# Mutations in a nanobody designed against co-chaperone protein HscB homolog

Target, co-chaperone protein HscB homolog: MQNYFELFSLTPNFNVDLTLLESAYQQQVSKFHPDKFATHSDQEKSLALQNTSLINTAYDTLKSALLRATYLLELEGVNAFDEKDTQMDMEFLLAQIELREALESIESHQDELALDEFIDQVTGKIKLNIEHITQAFNANNQTQTIKNLVRELKFYEQLNLQAKQLMDEWI

Starting nanobody (numbered sequentially, not by an antibody scheme): QLQLVESGGGLVQAGGSLRLSCTASGSTNSMGWFRQGPGKEREFVAYINWNGDETYYADSVKGRFTISRDNAKNTLYLQMNSLKSEDTAVYYCAALKSLRDPEIVWGKGTRVTVSS

The two are predicted to dock like this:
Amino acid sequence: MQNYFELFSLTPNFNVDLTLLESAYQQQVSKFHPDKFATHSDQEKSLALQNTSLINTAYDTLKSALLRATYLLELEGVNAFDEKDTQMDMEFLLAQIELREALESIESHQDELALDEFIDQVTGKIKLNIEHITQAFNANNQTQTIKNLVRELKFYEQLNLQAKQLMDEWI
Amino acid sequence: QLQLVESGGGLVQAGGSLRLSCTASGSTNSMGWFRQGPGKEREFVAYINWNGDETYYADSVKGRFTISRDNAKNTLYLQMNSLKSEDTAVYYCAALKSLRDPEIVWGKGTRVTVSS
Repeated sequence: MQNYFELFSLTPNFNVDLTLLESAYQQQVSKFHPDKFATHSDQEKSLALQNTSLINTAYDTLKSALLRATYLLELEGVNAFDEKDTQMDMEFLLAQIELREALESIESHQDELALDEFIDQVTGKIKLNIEHITQAFNANNQTQTIKNLVRELKFYEQLNLQAKQLMDEWI
Repeated sequence: QLQLVESGGGLVQAGGSLRLSCTASGSTNSMGWFRQGPGKEREFVAYINWNGDETYYADSVKGRFTISRDNAKNTLYLQMNSLKSEDTAVYYCAALKSLRDPEIVWGKGTRVTVSS
């Protein structure tokens, strides 16, 4: 039974010191570096690669607020993305539609200034959402609130990635 | 790629009824109906969650329209009663693809014309 926090000698918590996490990650990666297995058997080299893959997955999970929150819910037996369990609020669905239409208009007009402002706006929504997730994890009996916030964060991150990719194409 | 196909539009007299259908090519999460009248912006009509236990309606259609879904058939319905001339519009089905991939997918629309 693997707990990603235990791989880095951390206690499960949404509040993670990213400097400490990165330091612990580097120590774990060094432990399984290919140079240390150069003269070992193919089986031992394969196990070292599997451990490296696990360590990288765990690090990527814990350094991302979205993946960290999702993982913490999973440790409690909660699937934030269970399609049968709950759905987004109708008002949030309408906001999603508006934001996607705004990005499509920005793209069709190739309006670089509007795109930069859009990215700043969505980045602000992401930051505020993460603050709300932090507050909800620090409070009691907030599992449904955290699930909803994680679903919202997924949307904002997907949208912001799309917008940043568009900006990269223009510059 | 998830596709949505609306059907059931047509010409109907004021006070009449019509039932719209929207068939999805695969599973969806939340779904809804939107409409666009002549010279107007697209507007919300009705919403239904995955299992059908939560619904919402625009004030202009509340009490006259009923949204429902049949997940075994991947089909969304809109029962429209007591139709008015202001209900004349192209009606669009929309779906949230999934919670893991929160893409909004739209159908091509079906035209409803309410004559006086």

All structures described here, and all gains, losses and neutral effects, were estimated by computation and were not measured.

## CDR2 and the end of CDR3

In round 1, N49R in CDR2 had a large negative predicted effect relative to the starting nanobody, which served as the template (the best design so far). Binder N49 had no consistent target contact, and with arginine the complex could not be placed reliably. The long, charged side chain may have fitted poorly beside the target loop around T86 and Q87.

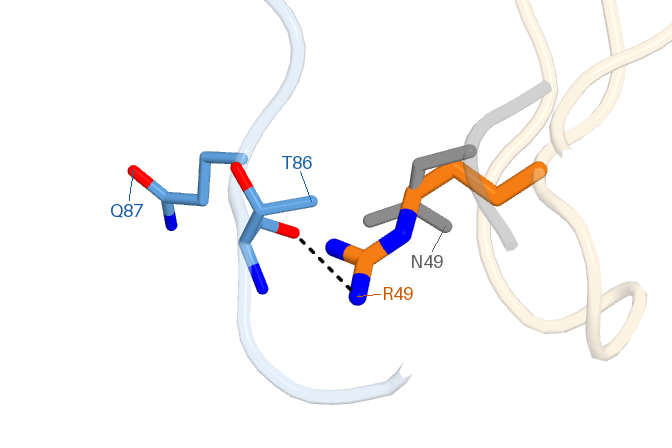
N49R is shown near target T86 and Q87, with the old side chain in gray, the new one in orange and target residues in blue. Here and below, any dashes link polar atoms that lie close in one sampled model; the text counts only contacts that most of the models share.

Round 2 tested I104D in CDR3, and predicted affinity fell. The isoleucine had packed against target I97 and R100. Aspartate formed a salt bridge with that arginine but no longer reached I97, and binder F34 lost contact with target L94. The ion pair apparently did not compensate for the hydrophobic packing lost along this helix, and the template was unchanged.

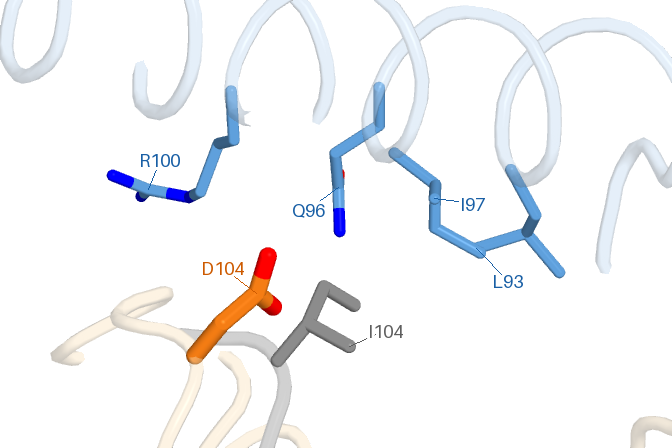
I104D is shown with target L93, Q96, I97 and R100.

## Around the target loop from F81 to M88

W50E, in CDR2, was predicted to be neutral in round 3. Tryptophan had rested against target K84, whereas glutamate formed a salt bridge with it. Lysine offers both a hydrocarbon stem and a charged tip, so the two interactions may have been of similar value. The template kept W50.

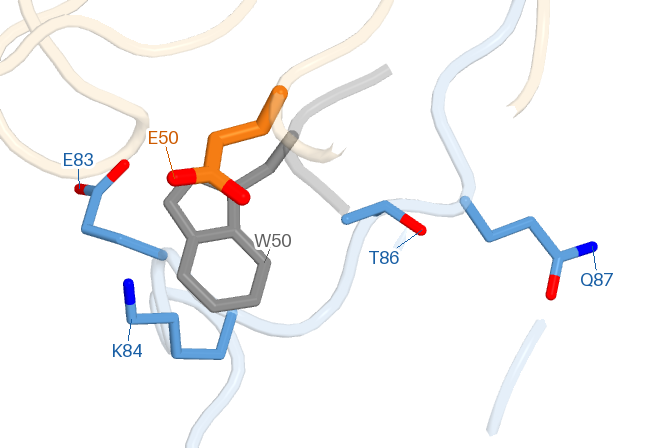
W50E is shown with target E83, K84, T86 and Q87.

In round 4, the CDR1 mutation S30R left predicted affinity about the same. Serine had only grazed target M88. Arginine lay against M88 and L93 and hydrogen-bonded to the target backbone at D85 and Q87, while binder W50 gained a hydrogen bond to the backbone of target K84. The cost of ordering and desolvating an arginine may have offset these additions, and the mutation was not kept.

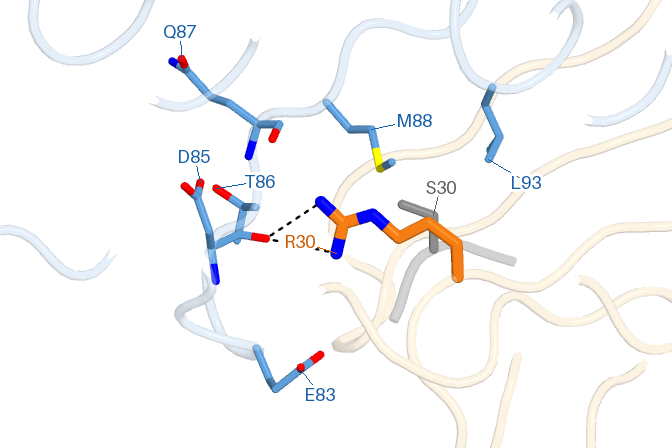
S30R is shown with target D85, Q87, M88 and L93.

Round 5 introduced R100L into the binder's CDR3, with little predicted effect. Like arginine, leucine contacted target F81 and kept a backbone hydrogen bond to E83, suggesting that neither interaction needed a positive side chain. Binder W50 added contacts with target T86 and the K84 backbone, without evident benefit. The starting nanobody remained the template.

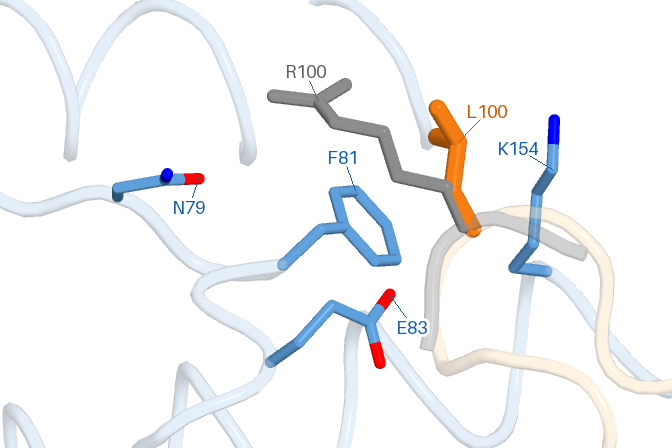
Binder R100L is shown with target N79, F81, E83 and K154.

N49Y gave a poorer predicted binder in round 6 and was discarded. Where asparagine had no steady partner, tyrosine packed against target Q87 and hydrogen-bonded to the M88 backbone. These added contacts did not explain the decline.

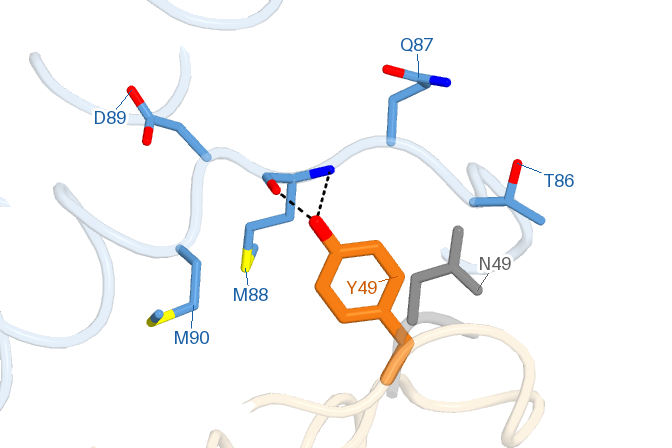
N49Y is shown beside target residues T86 to M90.

## CDR3 between the target loop and helices

In round 7, P102Y made the nanobody far less likely to bind, by the model. The CDR3 proline had sat against target K154, F155 and Q158, with a backbone hydrogen bond to target R100. The tyrosine variant had no dependable bound arrangement and was dropped. Proline is compact and restricts the backbone, so both fit and loop shape could have suffered.

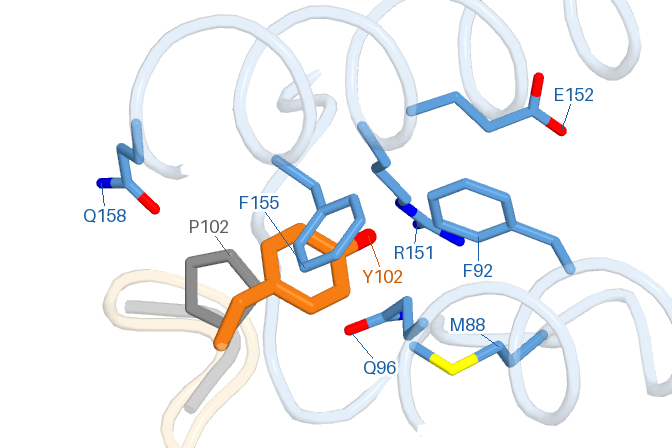
P102Y is shown with target F92, Q96, R151, F155 and Q158.

Predicted affinity fell sharply with L96K in round 8. Binder L96, near the start of CDR3, had packed against target M88, but the model could not settle on a position for the lysine variant. Placing a charge at a hydrophobic contact was a plausible cause, and leucine stayed in the template.

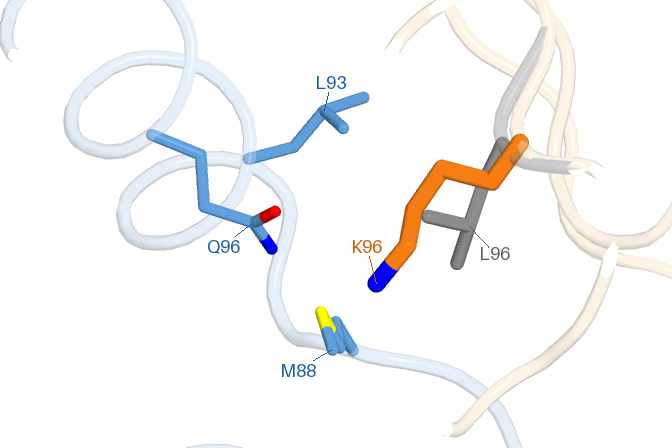
L96K is overlaid on the earlier design's pose, with target M88, L93 and Q96.

Round 9 tested binder R100E, and the predicted effect was positive. Glutamate retained the contact with target F81, while the backbone hydrogen bond at this position switched from target E83 to K154. Binder L96 gained packing with target F155, and binder I104 with target Q96, although P102 lost its backbone hydrogen bond to target R100.

Since leucine had been neutral here, removing the positive charge seemed insufficient by itself. A negative charge may have suited the neighborhood of target K154 and helped CDR3 settle, although no salt bridge was seen. The R100E variant became the template.

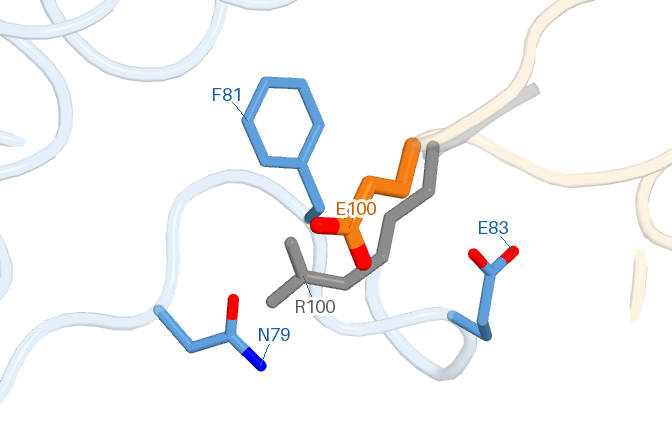
Binder R100E is shown with target N79, F81 and E83.

Against this new template, P102V had a strongly negative predicted effect in round 10 and was rejected. Proline had still contacted target K154, F155 and Q158, whereas the valine complex was too uncertain to interpret. Valine is nonpolar and close to proline in size, which suggested that the ring's shape or backbone constraint mattered.

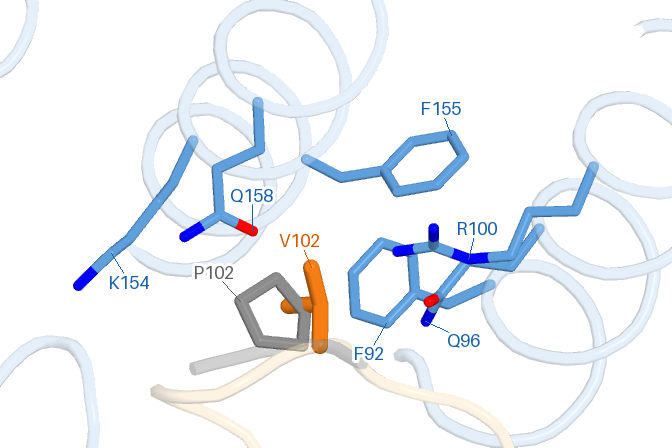
P102V is shown with target Q96, R100, K154, F155 and Q158.

P102G, in round 11, produced a much poorer predicted binder. Glycine gave up the packing with target K154, F155 and Q158 and only brushed target Q96 and R100. Binder L96 also lost target F155, and binder D101 lost its hydrogen bond to target Q158. These wider losses were consistent with proline organizing the surrounding loop, and it was retained.

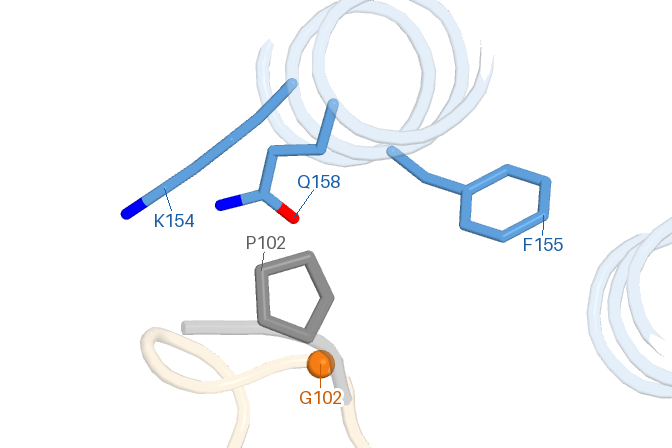
P102G is shown with target K154, F155 and Q158.

In round 12, binder E100Y lowered predicted affinity. Tyrosine still touched target F81, but the backbone hydrogen bond returned from target K154 to E83. Binder P102 regained its bond to target R100, and binder L96 lost target F155. This largely reversed the changes of round 9, supporting the inference that the acidic side chain favored a better CDR3 placement. The template kept E100.

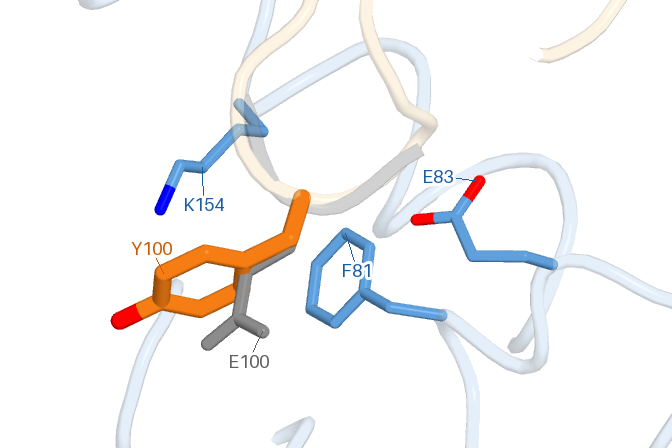
E100Y is shown with target F81, E83 and K154.

## Framework and CDR3 against the target helices

Y47M, in the framework just before CDR2, raised predicted affinity in round 13. Tyrosine had packed against target M90 and L93, and methionine reached L94 as well. Contacts between binder Y56 and target M90, and between binder I104 and target Q96, were lost. The flexible, nonpolar methionine probably conformed better than a rigid ring to this hydrophobic helix face. The template now carried Y47M+R100E.

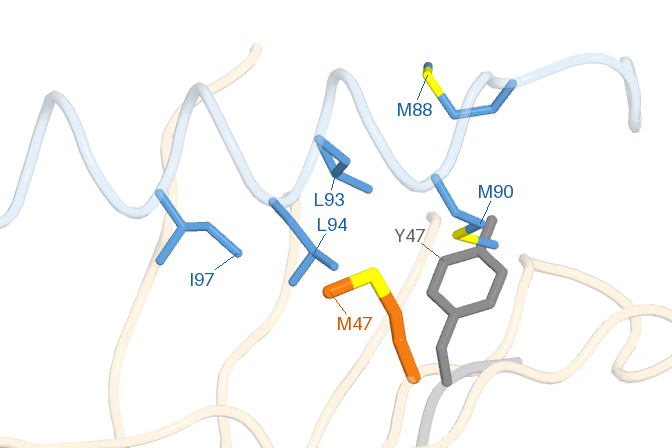
Y47M is shown with target M88, M90, L93, L94 and I97.

Round 14 tested P102F, whose predicted effect was large and negative. Phenylalanine kept proline's contacts with target K154 and F155 and added Q96 and R151, but lost Q158. Binder N49, W50 and Y56 gained contacts elsewhere. Within CDR3, however, L96, D101 and I104 lost their respective interactions with target F155, Q158 and R100. The bulky ring appeared to displace its neighbors, and the mutation was not adopted.

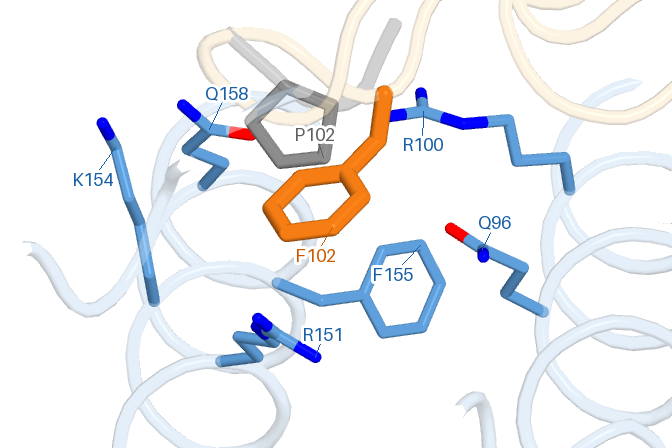
P102F is shown with target Q96, R100, R151, K154, F155 and Q158.

## CDR2 near target T86

In round 15, D53Q made no appreciable difference to predicted affinity. Aspartate had been in marginal contact with target T86, and glutamine had no persistent partner, as might be expected at the edge of the interface. Binder W50 lost a hydrogen bond to the target K84 backbone at no evident cost. The template was unchanged.

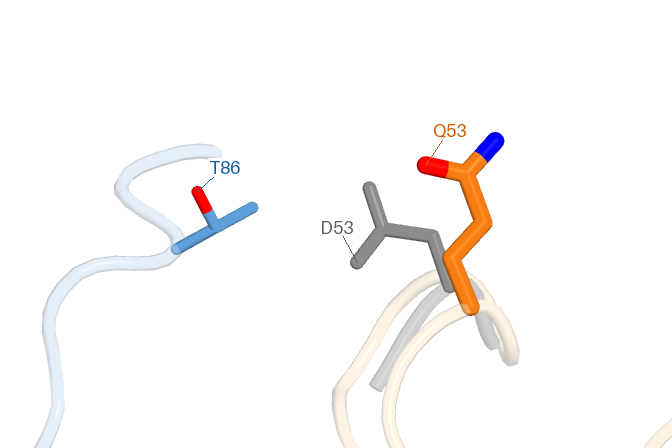
D53Q is shown with target T86.

Round 16 repeated N49Y, now on the Y47M+R100E template, and predicted affinity dropped steeply. Asparagine had lightly touched target T86 and M90. Tyrosine packed against T86, M88 and M90 and again hydrogen-bonded to the M88 backbone. Binder Y56 regained target M90, while W50 lost its bond to the target K84 backbone.

The contacts alone did not account for the drop. Taken with rounds 1 and 6, it suggested that a large side chain here disturbed the fit between CDR2 and the target loop. N49 was retained.

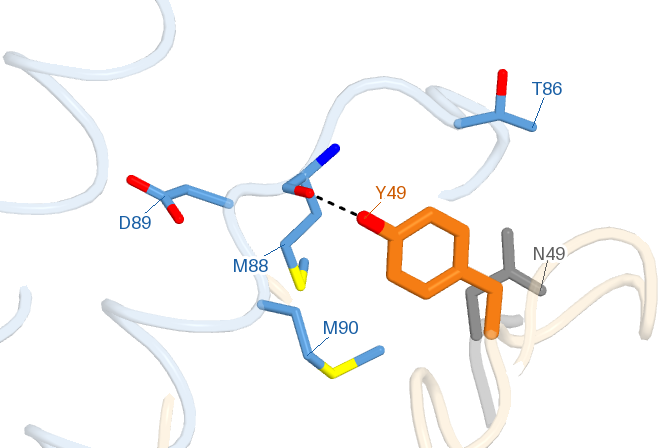
N49Y is shown with target T86, M88, D89 and M90.

In round 17, W50S gave a better predicted binder and was carried forward. Tryptophan had packed against target K84 and T86 and hydrogen-bonded to the K84 backbone, whereas serine only skimmed E83 and T86. Its neighbors engaged instead: binder N49 hydrogen-bonded to the backbone of target T86, and binder N51 both packed against and hydrogen-bonded to that threonine.

Binder N29 lost its bond to the target E83 backbone, L99 its contact with target M88, and E100 its backbone bond to target K154. A small residue may have let CDR2 approach T86 closely enough to outweigh these losses. Glutamate had been neutral here on the starting template, so simply removing tryptophan may not have been sufficient.

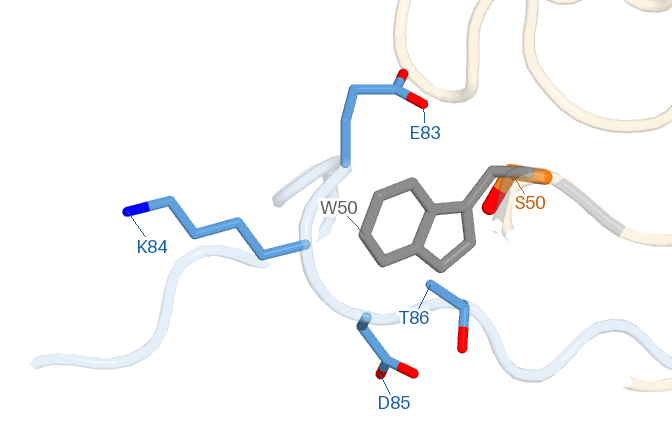
W50S is shown with target E83, K84, D85 and T86.

## The interface as a whole

The best design was Y47M+W50S+R100E, a far better predicted binder than the starting nanobody, with a confidently modelled interface.

Final sequence: QLQLVESGGGLVQAGGSLRLSCTASGSTNSMGWFRQGPGKEREFVAMINSNGDETYYADSVKGRFTISRDNAKNTLYLQMNSLKSEDTAVYYCAALKSLEDPEIVWGKGTRVTVSS

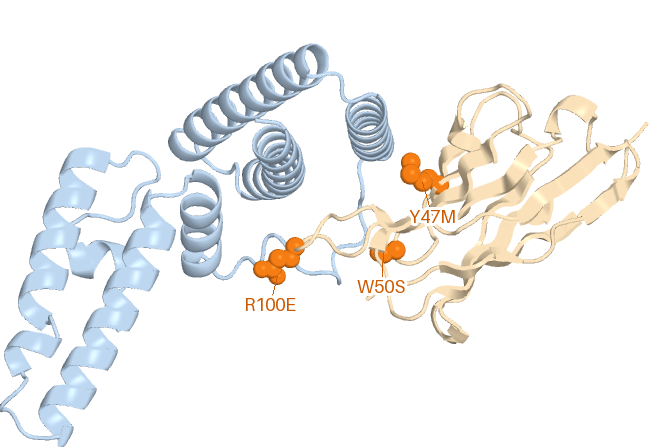
The final complex is shown with the target in pale blue, the binder in pale orange and the Y47M+W50S+R100E side chains as orange spheres.

The predictions favored hydrophobic coverage of the target helix bearing M90, L93, L94 and I97. Binder F34, F44, M47, Y56, I104 and W106 supplied it, flanked by a salt bridge from binder R42 to target E101. Methionine was preferred to tyrosine at position 47, and isoleucine to aspartate at 104. The other positions in this group were not varied, so their roles were inferred from contacts alone.

In CDR3, the model favored nonpolar L96 against target F155, acidic E100 beside target F81 and, above all, P102 against target K154, F155 and Q158. Binder L99 contacted target F81, E83 and R151, and D101 hydrogen-bonded to target Q158. Along the target loop, compact polar side chains suited the modelled interface: binder N29 bonded to target E83, while N49 and N51, on either side of the small S50, bonded to target T86.

The predictions argued against replacing binder P102, introducing charge at the hydrophobic positions 96 and 104, or placing a large residue at 49. Added contacts alone were a poor guide, and the favored side chains were those that appeared to let the surrounding residues fit the target well.